Substitutions in an antibody Fv designed against a PqqD family protein

The target is a PqqD family protein from Lachnospiraceae.

Target sequence: MKRYQLRYAAGTYWLSDTNPEGSVIPRPLELNETATEIWKMLEDGKKTEEIAEIFSEGNEGQKKEIQHDIEQFIDQLRQNNIDI

Starting Fv, with heavy (H:) and light (L:) chains each numbered sequentially: VH: DVQLQESGPSLVKPSQTLSLTCSVTGDSLKHGSWSWIRKFPGNRLEYMGYVNILDNTNYNPSLKSRISITRDTSKNQYYLDLNSVTTEDTATYYCANGGLQYWGQGTLVTVSA VL: DIVLTQSPATLSVTPGNSVSLSCRASQSVGSYLHWYQQKSHESPRLLIKAASTRVSGIPSRFSGSGSGTDFTLSINSVETEDFGMYFCQQSYTNLPTFGGGTKLEIK

Predicted starting complex, target first:
Amino acid sequence: MKRYQLRYAAGTYWLSDTNPEGSVIPRPLELNETATEIWKMLEDGKKTEEIAEIFSEGNEGQKKEIQHDIEQFIDQLRQNNIDI
Amino acid sequence: DVQLQESGPSLVKPSQTLSLTCSVTGDSLKHGSWSWIRKFPGNRLEYMGYVNILDNTNYNPSLKSRISITRDTSKNQYYLDLNSVTTEDTATYYCANGGLQYWGQGTLVTVSA
Amino acid sequence: DIVLTQSPATLSVTPGNSVSLSCRASQSVGSYLHWYQQKSHESPRLLIKAASTRVSGIPSRFSGSGSGTDFTLSINSVETEDFGMYFCQQSYTNLPTFGGGTKLEIK
Repeated sequence: MKRYQLRYAAGTYWLSDTNPEGSVIPRPLELNETATEIWKMLEDGKKTEEIAEIFSEGNEGQKKEIQHDIEQFIDQLRQNNIDI
Repeated sequence: DVQLQESGPSLVKPSQTLSLTCSVTGDSLKHGSWSWIRKFPGNRLEYMGYVNILDNTNYNPSLKSRISITRDTSKNQYYLDLNSVTTEDTATYYCANGGLQYWGQGTLVTVSA
Repeated sequence: DIVLTQSPATLSVTPGNSVSLSCRASQSVGSYLHWYQQKSHESPRLLIKAASTRVSGIPSRFSGSGSGTDFTLSINSVETEDFGMYFCQQSYTNLPTFGGGTKLEIK
């Protein structure tokens, strides 16, 4: 069983920790649809630069901005005890 | 193929808000950034801004106090709101993807009393 | 803002002859410089991306070269459908900018 489970409930996506020994009992983290897609790519082992390249469509300035945004998303995950 | 279509009013009065919709088919808004560009009389193109995959925006500094770009992924539409327009905002408005490869047909918006 | 200066503003050519259009950036944009064609009553059409990569479906008579600050769009043996406006555009920064355009017209 994966450590972190993504579930659709109440009209939105929720990311929860299934390993009680590895964390304080966490609240599920609500993710919008796009954050859910980014989470799936991170879980598949893609690096933030690869994800940003997929979404930037060849725009280097936008790639840099998207990569920064994804890094902030990862920081928010870690602040919620989700270590990716 | 990806297709984009602008819609909205062709005439707006000064001091009002210009509101445009871009409808996207053939791709999902979640798969990149989505842009607005305008072309003034005299063929000058101006990039207005984008909304990205995380709903973060980046606006042309010359517009940043007046512009809002938002999206609705359930309708596969994104929107331009430009506040407090003047006659100098008269232009053809285009929506386009982040790579600026796929463009809408453009819609002429005239700002006139 | 990165200023892109296109020259000449107007280029008159007899079909069958070849032309070169210039785009100069106020600071280096690496290879993040793209070329568009816009005919009357149409939206811009991407011709060349990343300085030299021709987009699928674009005729081979179009080619791009350059890097840094100086870029060239070349059209070999201009055809009548090639007349219109040509724009360069940089995507090096998160605020893309466009050149002022070159009008290609029949001589």

Nothing here is measured; every structure and every effect on binding is a model's prediction.

1. We begin with L:N94->S. In this variant, predicted recognition of the target is better. The starting Fv cannot be placed on the target with confidence, but now we have a pose to examine. L:S94, in CDR-L3, rests against target G61 and Q62, makes a backbone hydrogen bond to Q62, and hydrogen-bonds to target E65. A short hydroxyl side chain plausibly suits the space beside that carboxylate. This variant becomes the baseline, the design we build on and compare against.

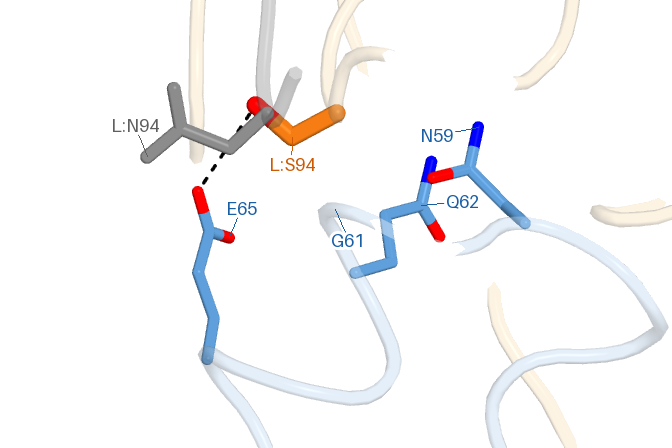
L:N94->S, with the old side chain in gray, the new one in orange, and target N59, G61, Q62 and E65 in blue. Each close-up shows one of several predicted models, with close polar atoms joined by dashes; only those that persist from model to model count as bonds in the text.

2. Once H:L29->I and H:K30->S are in the sequence, affinity is predicted to be about the same. Both lie in CDR-H1, where neither side chain at H:29 keeps a lasting contact with the target. H:K30 forms a salt bridge with target E33; serine replaces it with a hydrogen bond and adds a backbone hydrogen bond to target T34. The exchange may roughly balance, and we keep the baseline.

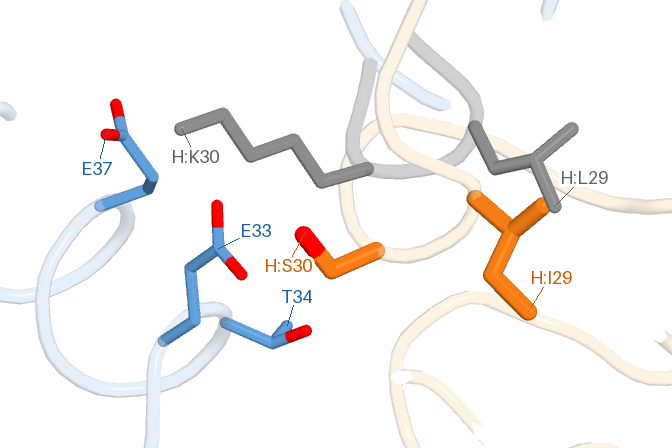
H:L29->I and H:K30->S, with target E33, T34 and E37.

3. Given H:I53->E, the model expects greatly diminished binding. The isoleucine, in CDR-H2, lies against target T34 and F55 and makes a backbone hydrogen bond to T34. With glutamate, no reliable pose emerges. The likely cost is putting a negative charge into a nonpolar contact, on a target surface already rich in acids.

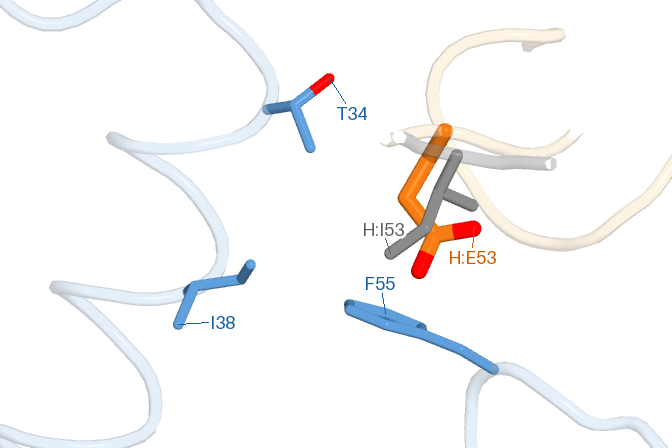
H:I53->E, with target T34, I38 and F55.

4. In the H:G98->T variant, modelled recognition is poorer. This CDR-H3 glycine makes a backbone hydrogen bond to target E57. Threonine leans on target S56 and E57 but loses that bond, and a new hydrogen bond from H:N58 to target E65 does not make up the difference. Having no side chain may be what lets the backbone approach closely, so glycine stays.

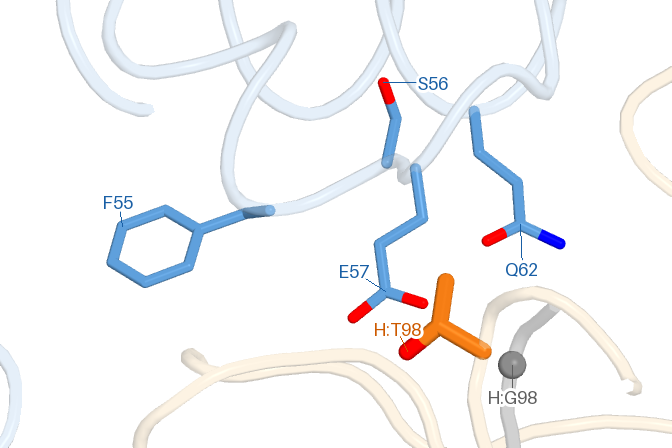
H:G98->T, with target F55, S56, E57 and Q62.

5. With H:S33->H in place, computed affinity is far lower. The serine, in CDR-H1, only grazes target F55, E57 and Q62, yet histidine leaves the model unable to settle on a complex. Probably there is too little room for a ring. A residue that makes little contact may still need to be small.

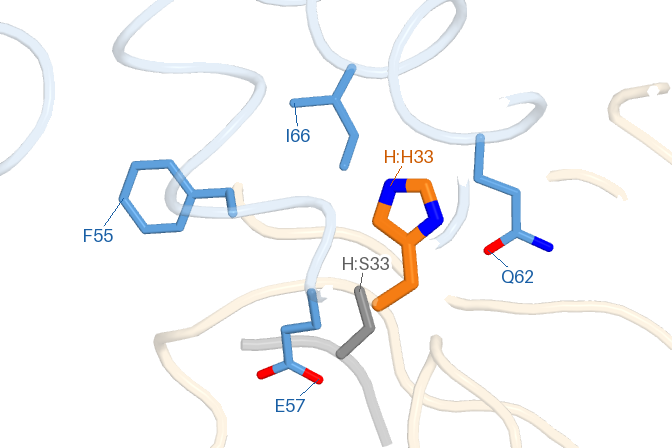
H:S33->H, with target F55, E57, Q62 and I66.

6. Given L:S91->T, we get a prediction of weaker binding. This CDR-L3 serine hydrogen-bonds to the backbone of target G58, sits against target N59, and pairs backbone to backbone with target E60. Threonine keeps all of these, so the contacts do not explain the loss. Its extra methyl group may be awkward where the loops meet.

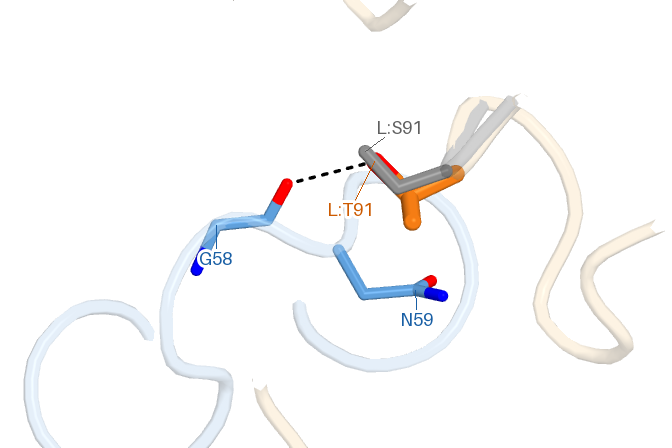
L:S91->T, with target G58 and N59.

7. For the H:L54->F variant, recognition is predicted to be better. Leucine and phenylalanine at this CDR-H2 position both press against target T34 and D69, so no new partner accounts for the gain. The larger, flat ring may fill the space near the target's helical I38, I66 and I70 more fully. We carry H:F54 into the baseline alongside L:S94.

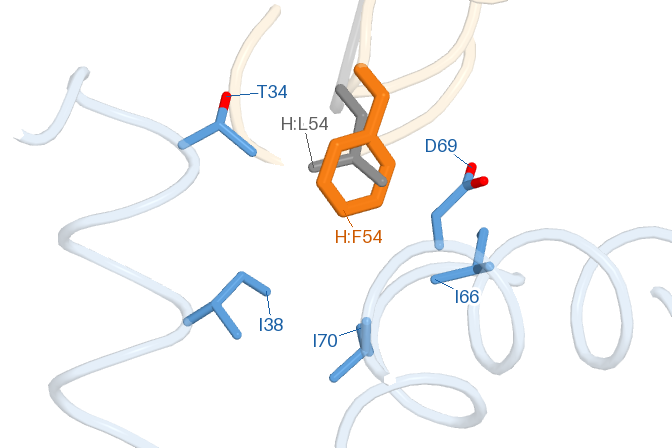
H:L54->F, with target T34, I38, I66, D69 and I70.

8. Once L:T93->S is introduced, expected affinity drops sharply. Either residue at this CDR-L3 position makes a backbone hydrogen bond to target N59, which leaves the drop unexplained by contacts. Threonine's branched side chain might help hold the loop in shape, but that is conjecture. We retain it.

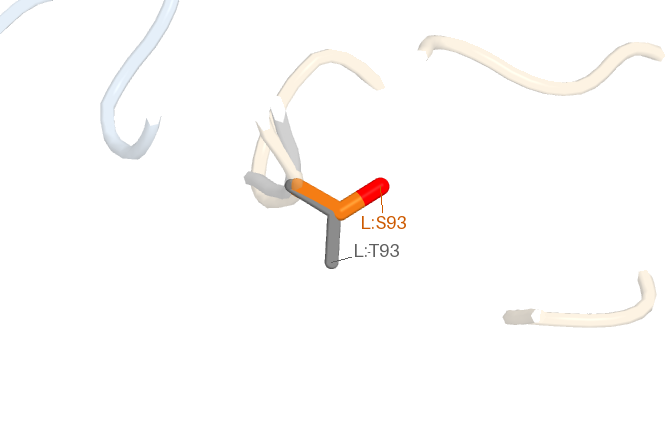
L:T93->S, with no target residue near enough to be drawn.

9. Given H:Y50->F together with L:S94->D, the model expects much weaker binding. In the baseline, H:Y50 of CDR-H2 and L:S94 both touch target Q62 and hydrogen-bond to target E65. The variant has no dependable pose. It removes both hydroxyls and puts a carboxylate where it could repel E65. Either substitution could be damaging, and this trial cannot separate them.

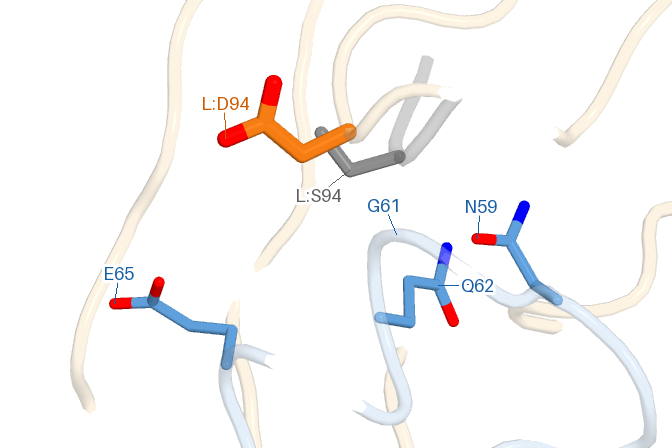
L:S94->D, with target N59, G61, Q62 and E65.

10. In the L:Y92->K variant, predicted recognition is essentially intact. Like tyrosine, lysine at this CDR-L3 position lies along target E60 and shares a backbone hydrogen bond with target G61. It adds a salt bridge to E60, while L:Y32 in CDR-L1 loses its hydrogen bond to that same glutamate. One interaction seems to replace the other, and the baseline stands.

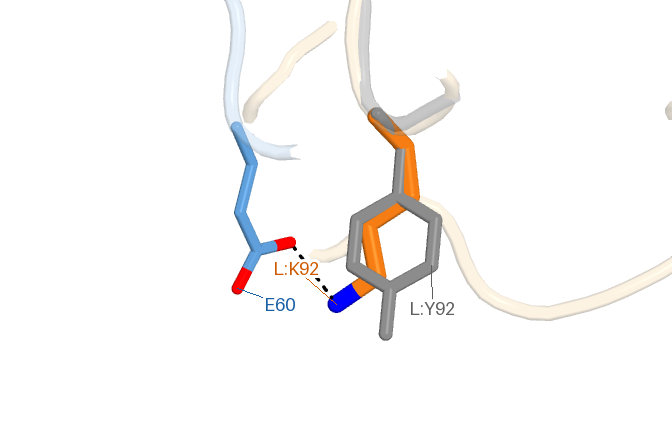
L:Y92->K, with target E60.

11. With H:Y50->R in the sequence, modelled affinity is far lower. Arginine still touches target Q62 and turns the hydrogen bond with target E65 into a salt bridge. H:S33 gains hydrogen bonds to target E57 and Q62, and H:N52 gains one to target D69. But look at the light chain: L:T93 loses its backbone bond to target N59, and L:S94 loses both its contact with target G61 and its backbone bond to Q62. The longer side chain may shift the interface at the expense of CDR-L3. We keep tyrosine.

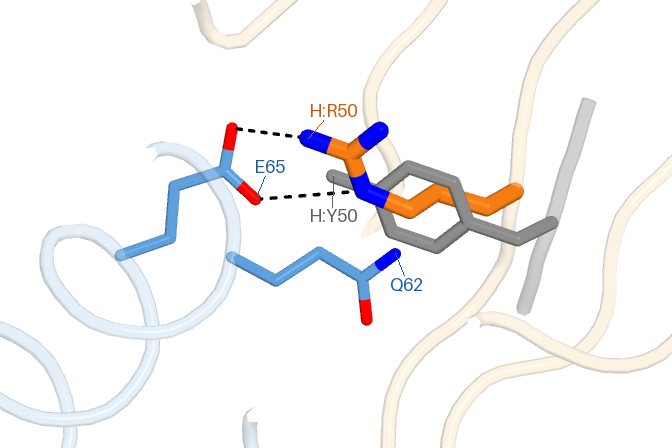
H:Y50->R, with target Q62 and E65.

12. Given H:H31->W and H:N97->H, binding is expected to be greatly reduced. In CDR-H1, H:H31 merely brushes target F55 and E57, whereas tryptophan settles against target M41 and F55. In CDR-H3, H:97 only skims E57 before and after. H:S33 also gains a hydrogen bond to target Q62. These added contacts do not explain the loss, and we cannot assign it to either substitution.

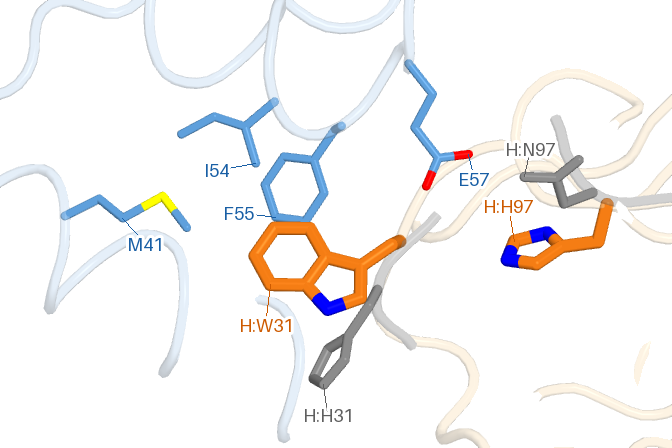
H:H31->W and H:N97->H, with target M41, I54, F55 and E57.

13. In the L:S91->R variant, computed recognition is far poorer. Serine fits closely along target G58, N59 and E60; with arginine, the model finds no convincing arrangement. Since threonine also fares worse here, limited space is a reasonable inference, even for a positive side chain near acidic target residues.

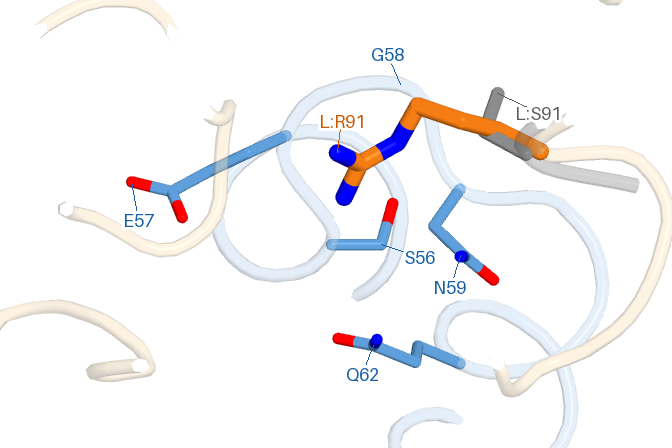
L:S91->R, laid onto the earlier design's pose, with target S56, E57, G58, N59 and Q62.

14. Once H:K30->S and H:G32->R are in the sequence, affinity is predicted to be higher. H:30 stays against target E33. At H:32, also in CDR-H1, glycine hardly reaches target F55 and E57, whereas arginine lies against E57 and forms a salt bridge with it. New hydrogen bonds join H:S28 to target E33, H:N52 to target D69 and H:N97 to target E57, while H:F54 loses contact with target T34. The near-neutral result of trial 2 makes arginine the likelier contributor, though neither substitution is tested alone. Both enter the baseline.

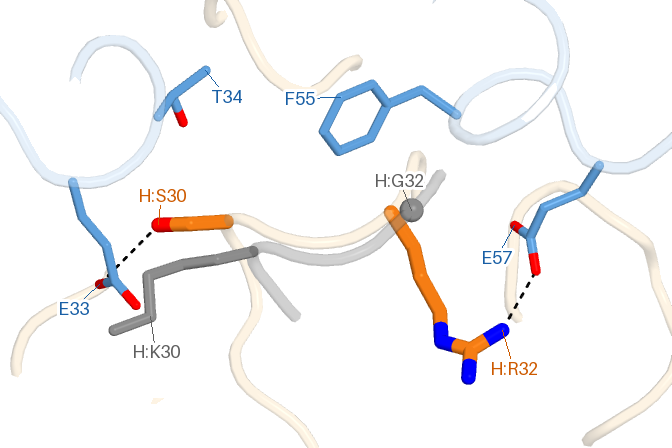
H:K30->S and H:G32->R, with target E33, T34, F55 and E57.

15. Given L:Y92->K on this new baseline, the model expects binding to be largely unaltered. Lysine again preserves the contact with target E60 and the backbone bond to target G61, and again its salt bridge to E60 comes with the loss of the L:Y32 hydrogen bond. Seeing this in both backgrounds supports the idea of an even trade. Tyrosine stays.

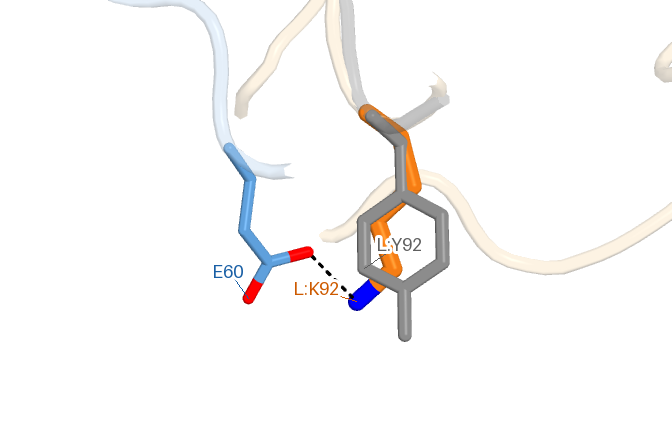
L:Y92->K, shown beside target E60.

The best design overall comes from trial 14 and carries L:N94->S, H:L54->F, H:K30->S and H:G32->R. Its predicted binding is far better than that of the starting Fv, with moderate confidence in the modelled interface.

Final sequence: VH: DVQLQESGPSLVKPSQTLSLTCSVTGDSLSHRSWSWIRKFPGNRLEYMGYVNIFDNTNYNPSLKSRISITRDTSKNQYYLDLNSVTTEDTATYYCANGGLQYWGQGTLVTVSA VL: DIVLTQSPATLSVTPGNSVSLSCRASQSVGSYLHWYQQKSHESPRLLIKAASTRVSGIPSRFSGSGSGTDFTLSINSVETEDFGMYFCQQSYTSLPTFGGGTKLEIK

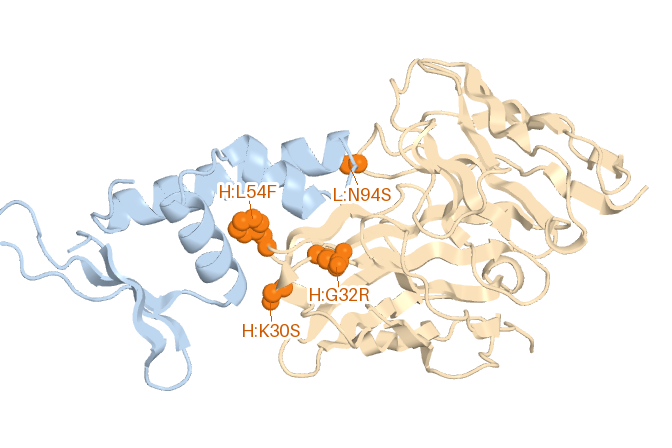
The whole final complex, with the target in pale blue, the binder in pale orange, and side chains that differ from the start as orange spheres.

So what does this target want from a binder? It offers an acidic site built from helices and a short loop, and the predictions favor following that loop closely with backbone hydrogen bonds. H:G98 and H:G99 meet target E57, while L:S91 through L:S94 run along target G58 to Q62. The preferred side chains are compact: glycine at H:98, serine at L:91 and L:94, and threonine at L:93. L:92 is more permissive, accepting tyrosine or lysine beside target E60.

Around the target's acids, the predictions favor well-placed hydrogen-bond donors: H:Y50, H:N58 and L:S94 for E65, H:N52 and H:N56 for D69, L:Y32 for E60, and H:S28 for E33. Target E57 takes a hydrogen bond from H:N97 and a positive charge from H:R32, which is favored in combination with H:S30. The nonpolar part of the site calls for hydrophobic residues in CDR-H2, with H:I53 against target T34 and F55, and an aromatic ring at H:54 against target I38, D69 and I70.

The predictions argue against an acid at H:53, against larger side chains at H:33, H:98 and L:91, and against replacing both hydroxyls that face target E65. They also caution against judging a salt bridge in isolation: arginine at H:50 gains one and still fares far worse. They favor adding contacts while the backbone hydrogen bonds along the target's loop stay in place.